# An antibody Fv against Escherichia coli YcjD

A helical tryptophan was the most distinctive residue of this site on YcjD, an uncharacterized protein from Escherichia coli. The site also took in strands and loops bearing both charged and nonpolar side chains.

Target sequence: MIDKIKSNARDLRRNLTLQERKLWRYLRSRRFSDFKFRRQHPVGSYILDFACCSARVVVELDGGQHDLAVAYDSRRTSWLESQGWTVLRFWNNEIDCNEETVLENILQELNRRSPSP

Starting Fv: VH: EVQLVQSGAEVKKPGESLKISCKGSGYSSTYYWVGWVRQMPGKGLEWMGIIFLEEGGTRYSPSFQGQVTISADKSISTAYLQWSSLKASDTAMYYCARENTRTQLLDLLAYWGQGTLVTVSS VL: QSVLTQPPSVSGAPGQRVTISCTGSSSNSGDVVSVHWYQQLPGTAPKLLIYGNNRRPSGVPDRFSGSKSGTSASLAITGLQSEDEADYYCQSWDFSLNAGVFGGGTKLTVL

The predicted pose of the binder on its target:
Amino acid sequence: MIDKIKSNARDLRRNLTLQERKLWRYLRSRRFSDFKFRRQHPVGSYILDFACCSARVVVELDGGQHDLAVAYDSRRTSWLESQGWTVLRFWNNEIDCNEETVLENILQELNRRSPSP
Amino acid sequence: EVQLVQSGAEVKKPGESLKISCKGSGYSSTYYWVGWVRQMPGKGLEWMGIIFLEEGGTRYSPSFQGQVTISADKSISTAYLQWSSLKASDTAMYYCARENTRTQLLDLLAYWGQGTLVTVSS
Amino acid sequence: QSVLTQPPSVSGAPGQRVTISCTGSSSNSGDVVSVHWYQQLPGTAPKLLIYGNNRRPSGVPDRFSGSKSGTSASLAITGLQSEDEADYYCQSWDFSLNAGVFGGGTKLTVL
Repeated sequence: MIDKIKSNARDLRRNLTLQERKLWRYLRSRRFSDFKFRRQHPVGSYILDFACCSARVVVELDGGQHDLAVAYDSRRTSWLESQGWTVLRFWNNEIDCNEETVLENILQELNRRSPSP
Repeated sequence: EVQLVQSGAEVKKPGESLKISCKGSGYSSTYYWVGWVRQMPGKGLEWMGIIFLEEGGTRYSPSFQGQVTISADKSISTAYLQWSSLKASDTAMYYCARENTRTQLLDLLAYWGQGTLVTVSS
Repeated sequence: QSVLTQPPSVSGAPGQRVTISCTGSSSNSGDVVSVHWYQQLPGTAPKLLIYGNNRRPSGVPDRFSGSKSGTSASLAITGLQSEDEADYYCQSWDFSLNAGVFGGGTKLTVL
């Protein structure tokens, strides 16, 4: 239990990369084949972790630094929304523990934002 | 730890070409932006432009658009700054710097190289 | 034109508090524009000192602090030490040019 908790904390720092790699793999999978995602996409002075430009959806993973950046996150989110973006934010452990819910939420928002033919 | 190591000092004549390099280490990915900054002798810092190392997309300050070429080789984690024809006014210290992907700030220069002194004189 | 104006120099005695201003002409209303601060010790590369107006990266002493009000940002250094003698630059983003902009720099002299 304790070793697993310490391993998860250390893995969260490394696993920001692993969890980002996992999400990136899903976003390129057949399930999301109608949507093109880019990593580290620039908009204004900001970098978007995973951006679908056609639907104006950005997906971000949070590694636990959220509380330290709350006021900053609010300004960034408000500005991105003013530019027509929707920001979907998930904790890293949601990818690990609730991945299907995360993926379905992303896909649902992508479909809502896409124009119908 | 993230490190940026730049190529050594250069002494050139006007009209010669030059390509200087900035090699990154201590990060396992090429999904980050690298910027270039000029500092002329006795002067302040000037933002020149940025490049996305993975895909090679660039963005230049208007003052430097068409004056230099920023490029990258992701296979060796290296960004380049290049002149086709140097002028005496290109004499300066040139720094590379990169963002910290955790801050999500494109304009933040979190890690800096040591600088490359370029001297252009006849 | 996007200009960040800094005083050319400031000075202070050891132990004193000094401030360095950074005033822009390219303000957006509200909090969307962030200012970053860099320290350049003599003969060295710049290093990040403050980001996002008031955030201190790991390893920067808490006697360095930043603030912003409207188009004006400020770097404060308390408990001034001889190793603080350096050039200090502010930086922000020009959203119309889609490019970074540095202030002209401030030389801090420790008396």

All structures, and all verdicts on binding, were computed rather than measured. Each round edited the best design so far, called the template. Binder residues carry the prefix VH or VL and are numbered sequentially along each chain; residues without a prefix belong to the target.

## 1. VL W93V/F95I

VL W93 and VL F95 both lay against G44 and S45, and the phenylalanine also reached W79. The VL W93V/F95I variant showed essentially unchanged predicted binding, and the template stayed. In a shifted pose, the valine kept S45 and the isoleucine kept W79. New VH contacts with D11 and L16 may have offset the lost aromatic surface.

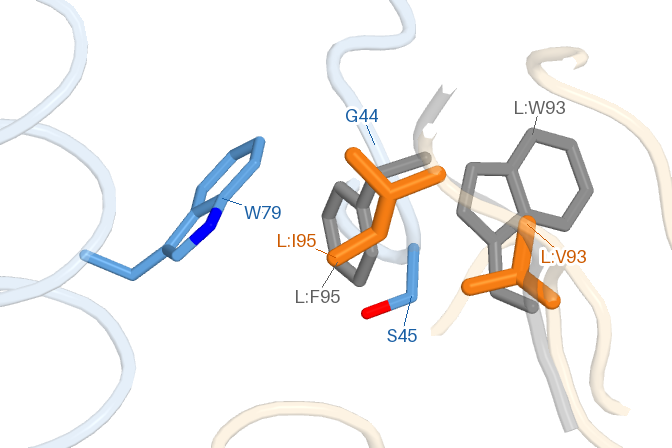
VL W93V/F95I near G44, S45 and W79, with the old binder overlaid on the new pose, old side chains gray, new ones orange and target residues blue. Dashes in these pictures mark polar contacts in a single prediction; some don't hold up in repeat predictions, and the text doesn't count them.

## 2. VH T101P/Q104T

VH T101 grazed Q40, while VH Q104 paired its backbone with I47, hydrogen-bonded to D49 and E60, and touched R76. The variant probably bound far less strongly, by prediction, and was dropped. It could not be placed reliably. Threonine may have been too short to reach the acids, or proline may have distorted the loop.

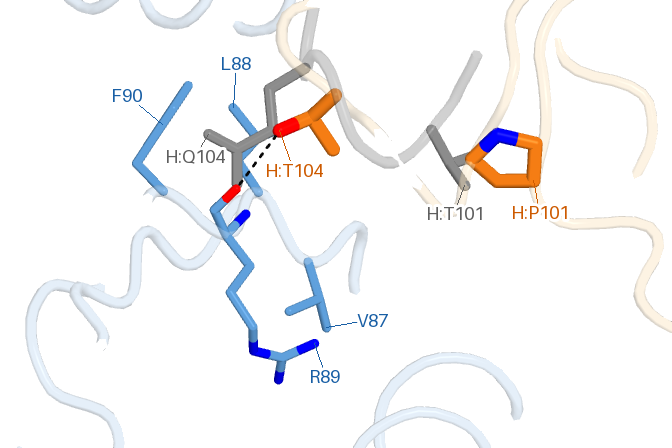
VH T101P/Q104T with V87, L88, R89 and F90, the old binder overlaid on the new pose.

## 3. VH R102E/T103W/Q104K

VH R102 brushed L16, VH T103 had no lasting contact, and VH Q104 hydrogen-bonded to D49 and E60. In summary, the prediction was a slight improvement, and this became the template.

VH K104 retained the backbone bond to I47 and formed salt bridges with both acids. VH W103 met A69, VH E102 had no steady partner, and the shifted pose let VH E55 pair with R39. A positive charge between two carboxylates plausibly helped, although its effect was not isolated.

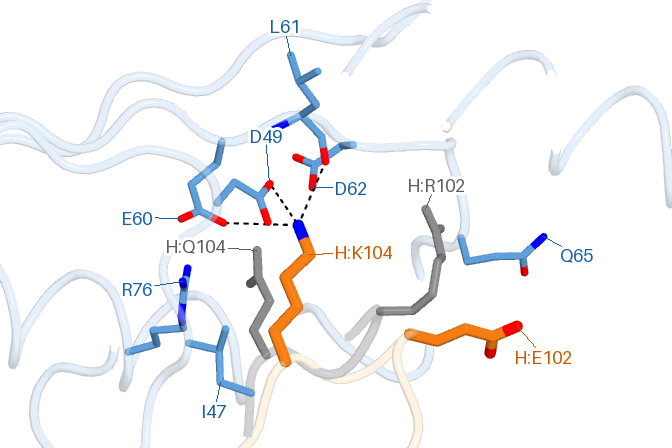
VH R102E/Q104K with I47, D49, E60 and R76.

## 4. VH W33I/VL N53W

VH W33 covered Q40, P42 and I47, whereas VL N53 scarcely reached R75. The variant showed much poorer predicted binding and was discarded. No dependable pose emerged. Isoleucine may have failed to replace the broad indole face, or the added tryptophan may have crowded the interface.

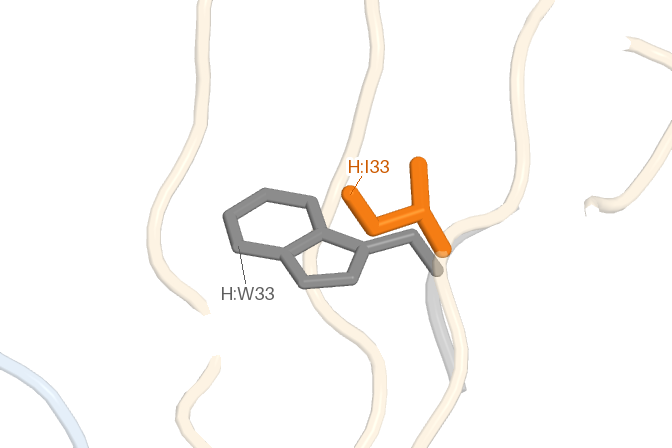
VH W33I, the old binder overlaid on the new pose, with no target residue near enough to draw.

## 5. VH D107S/VL D31Q

Both aspartates made only glancing contact, VH D107 with S45 and VL D31 with R75. The variant was predicted to bind far less strongly, so the template stood. Its placement was uncertain, and such faint contacts did not explain the loss.

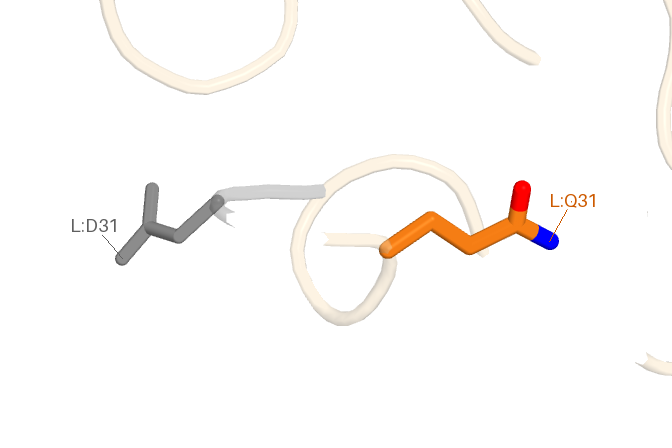
VL D31Q, the old binder overlaid on the new pose, with no target residue within drawing range.

## 6. VH W103V/L105S/VL S34E

VH W103 rested on A69, VH L105 lay against Y46 and Y72, and VL S34 had no steady partner. The computed result was a neutral change, which was not kept.

VH V103 met L68 and Y72, while VH S105 made only light contacts. VL E34 hydrogen-bonded to Y46, touched both tyrosines and formed a salt bridge with R75, perhaps compensating for the missing leucine.

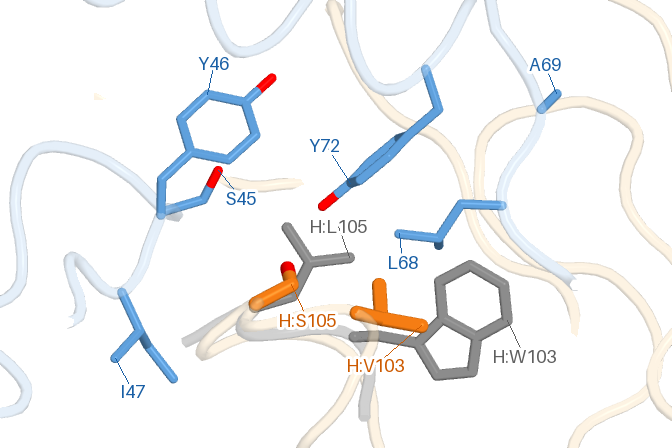
VH W103V/L105S with Y46, L68, A69 and Y72.

## 7. VH W33S/L105F/VL V32L

VH W33 spanned Q40, P42 and I47, VH L105 touched Y46 and Y72, and VL V32 met W79. The variant showed far poorer modelled binding and was set aside. It had no reliable pose. Loss of the indole was again a candidate cause, though either enlarged side chain might also have clashed.

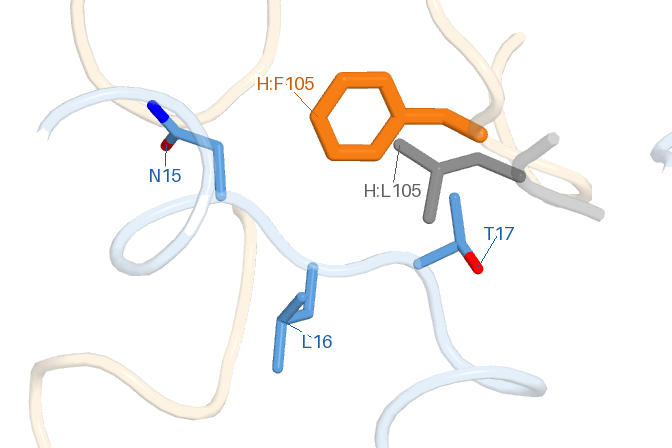
VH L105F with N15, L16 and T17, the old binder overlaid on the new pose.

## 8. VH W103T/K104G

VH W103 touched A69, and VH K104 linked I47, D49 and E60. The variant probably bound less strongly, as modelled, and was not retained. It adopted a different pose, with the edited residues merely skimming R112 and R113. Glycine removed the charge and added flexibility, which may have released the loop from its site.

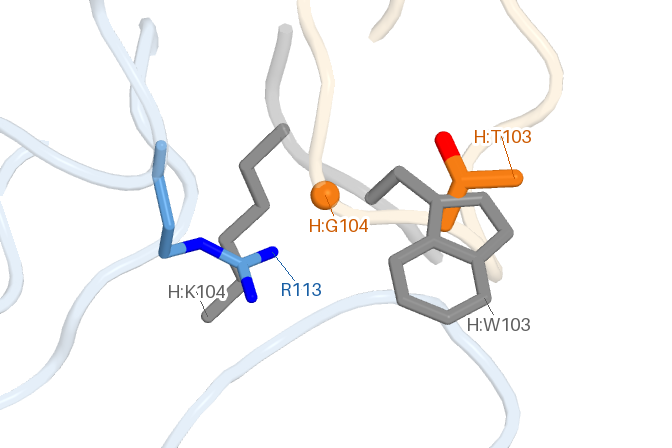
VH W103T/K104G near R113, the old binder overlaid on the new pose.

## 9. VH K104Q/VL R55K

VH K104 bridged D49 and E60, while VL R55 leaned on L68. The prediction amounted to a large setback, and the template remained. No trustworthy pose was found. Losing the salt bridges may have mattered, but glutamine had served in the starting design, so the VL edit may have shared responsibility.

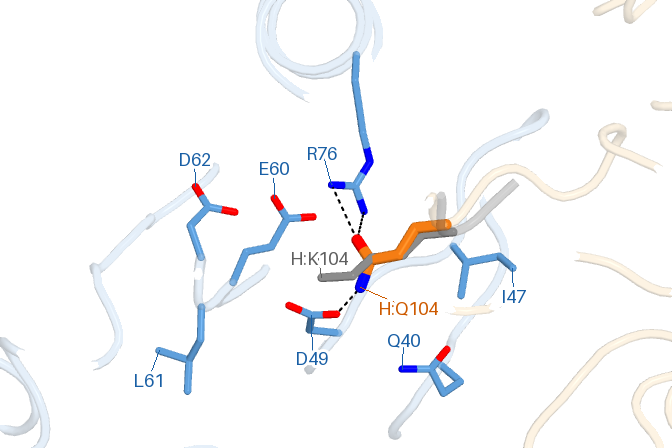
VH K104Q with I47, D49, E60 and R76.

## 10. VL Y51L/W93S

The framework residue VL Y51 had no stable target contact, and VL W93 covered G44 and S45. The variant showed much poorer computed binding and was rejected. Its position was unresolved. Because valine had been tolerated in place of VL W93 in round 1, the cause may have been serine's small, polar side chain or lost structural support from the tyrosine.

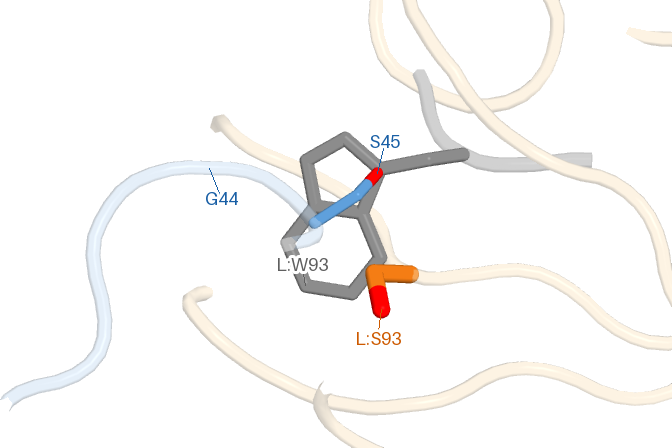
VL W93S beside G44 and S45.

## 11. VH E99A/W103T

VH E99 lightly touched Q40 and I47, and VH W103 sat against A69. The variant was predicted to bind more strongly and became the template.

VH A99 had no steady contact and VH T103 only grazed Y72. The pose shifted, however, bringing VH E102 onto L12 and giving the VL V32 backbone a hydrogen bond to Y46. Removing a carboxylate from beside the nonpolar I47 may have eased the fit, though the two edits were not separated.

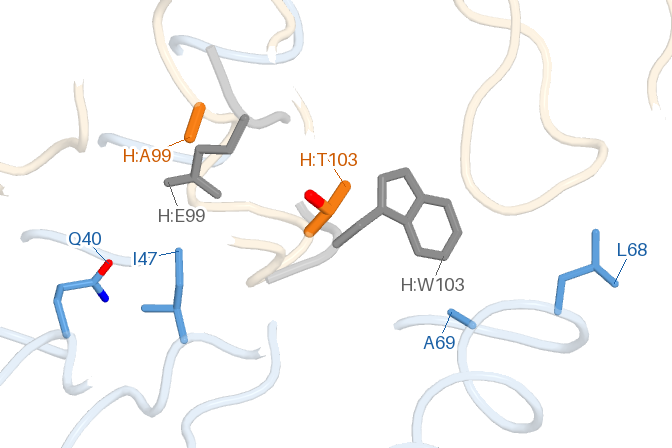
VH E99A/W103T with Q40, I47, L68 and A69.

## 12. VH E55D/K104H/L105M

VH E55 paired with R39, VH K104 engaged I47, D49 and E60, and VH L105 touched Y46 and Y72. In sum, this was a large predicted setback, and it was abandoned.

In a shifted pose, VH D55 lost R39 and VH M105 lost Y46. VH H104 kept I47, touched R76 and hydrogen-bonded to D49, but formed neither salt bridge. The shorter acid and the largely neutral histidine probably matched the target's charges less well.

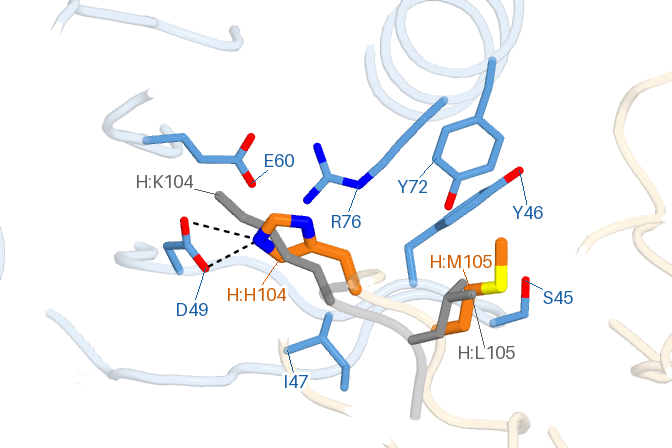
VH K104H/L105M with Y46, I47, D49, E60, Y72 and R76.

## 13. VH Y31D/E55D

VH Y31 lay against R39 and Q40, and VH E55 formed a salt bridge with R39. The variant showed poorer predicted binding, leaving the template in place. VH D31 took over the bridge and touched L16, while VH D55 again lacked a partner. The relocated ion pair apparently did not make up for the lost tyrosine packing and glutamate reach.

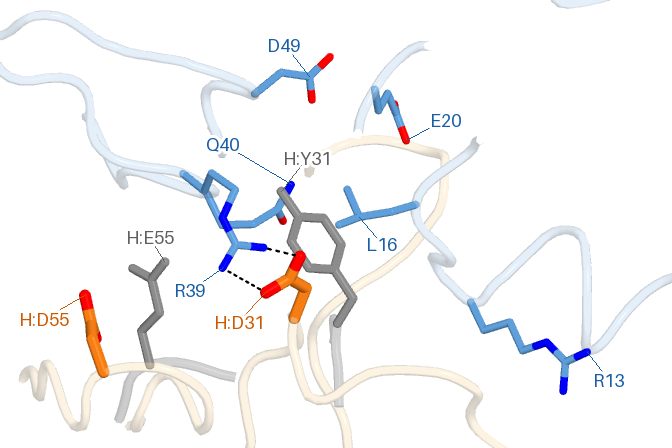
VH Y31D/E55D with L16, R39 and Q40.

## 14. VH W33K/T101E/K104L

VH W33 covered Q40 and P42, VH T101 brushed Q40, and VH K104 held I47 and both acids. The variant was expected to bind far less strongly and was dropped. No credible pose resulted, plausibly because the aromatic face and the salt bridges disappeared together.

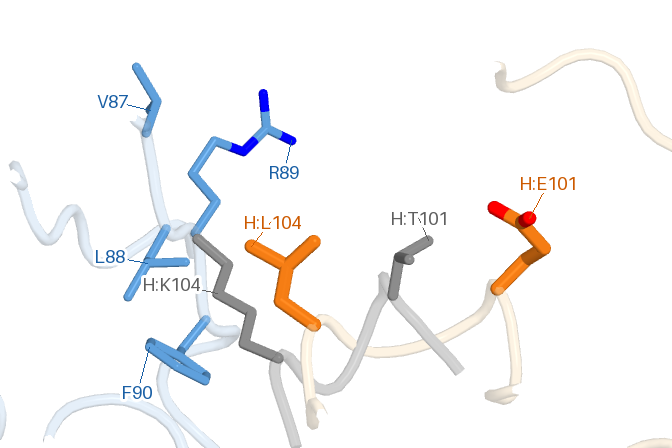
VH T101E/K104L with V87, L88, R89 and F90, the old binder overlaid on the new pose.

## 15. VH E102V/VL V32Y

VH E102 touched L12, while VL V32 met W79 and bonded to Y46 through its backbone. The predicted verdict was a neutral change, and the template stayed.

With the pose shifted, VH V102 met D67. VL Y32 kept both earlier contacts and added S78, but VH R59 left P42 and VH K104 lost its packing against I47. Gains and losses seemed to cancel.

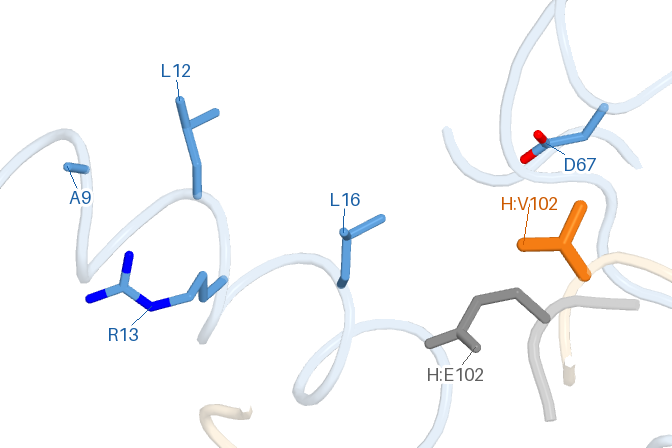
VH E102V with A9, L12, R13, L16 and D67.

## 16. VH T103W/VL F95Y

VH T103 skimmed Y72, and VL F95 rested on G44 and W79. The variant showed slightly better predicted binding and became the template.

VH W103 lay against Y72 and hydrogen-bonded to it through the backbone. VL Y95 preserved the ring's contacts and added a hydrogen bond to S45. Either edit could have supplied the gain, the first through aromatic packing and the second through its hydroxyl.

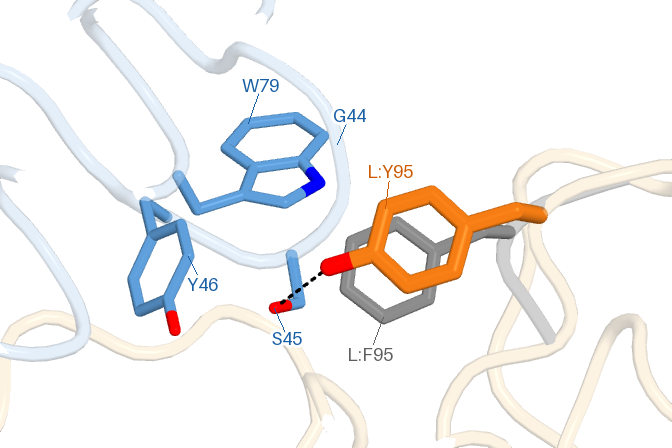
VL F95Y with G44, S45, Y46 and W79.

## 17. VH Y111V/VL S58L

VH Y111 leaned on L12, and VL S58 just reached I5. The variant probably bound about as strongly, by computation, and was not adopted. VH V111 met N8 instead, while VL L58 only grazed D3 and I5. The target's N-terminal region appeared to accept alternative contacts.

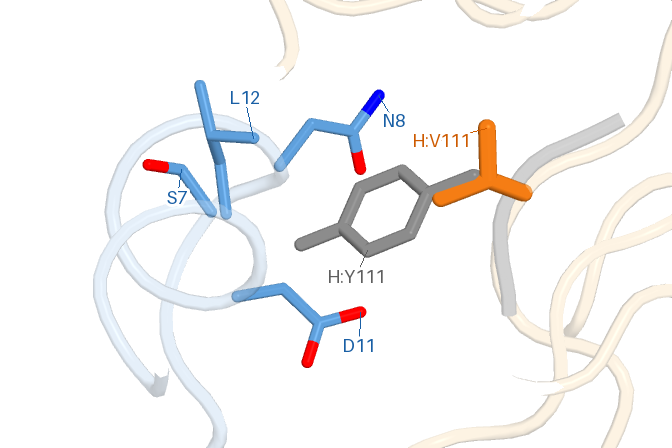
VH Y111V with S7, N8, D11 and L12.

## What the predictions favored

The best design came from round 16 and carried VH E99A/R102E/T103W/Q104K and VL F95Y. It was predicted to bind far better than the start, with moderate confidence in its modelled interface.

Final Fv: VH: EVQLVQSGAEVKKPGESLKISCKGSGYSSTYYWVGWVRQMPGKGLEWMGIIFLEEGGTRYSPSFQGQVTISADKSISTAYLQWSSLKASDTAMYYCARANTEWKLLDLLAYWGQGTLVTVSS VL: QSVLTQPPSVSGAPGQRVTISCTGSSSNSGDVVSVHWYQQLPGTAPKLLIYGNNRRPSGVPDRFSGSKSGTSASLAITGLQSEDEADYYCQSWDYSLNAGVFGGGTKLTVL

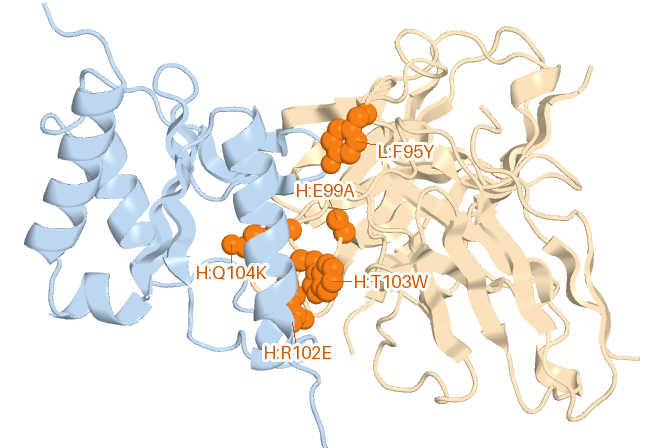
The final complex, with the target pale blue, the binder pale orange and side chains that differ from the start as orange spheres.

The predictions favored a VH loop that paired backbones with the target, joining VH K104 to I47 and VH L106 to S45. Lysine at VH 104 offered the reach and charge to bridge D49 and E60. Around this core they favored a broad aromatic at VH 33 over Q40, P42 and I47, tyrosine at VH 31 against R39 and Q40, and glutamate at VH 55 to reach R39. Alanine at VH 99, tryptophan at VH 103 beside Y72, and tyrosine at VL 95 beside S45 and W79 accompanied gains, although threonine at VH 103 did so too.

The changes to avoid were removing the charge of VH K104, replacing VH W33 and shortening VH E55, each judged only alongside other edits. VH 102 and VH 111 appeared more tolerant. Sparse contact did not guarantee freedom to edit, since replacing VH D107 and VL D31 together sharply lowered predicted binding.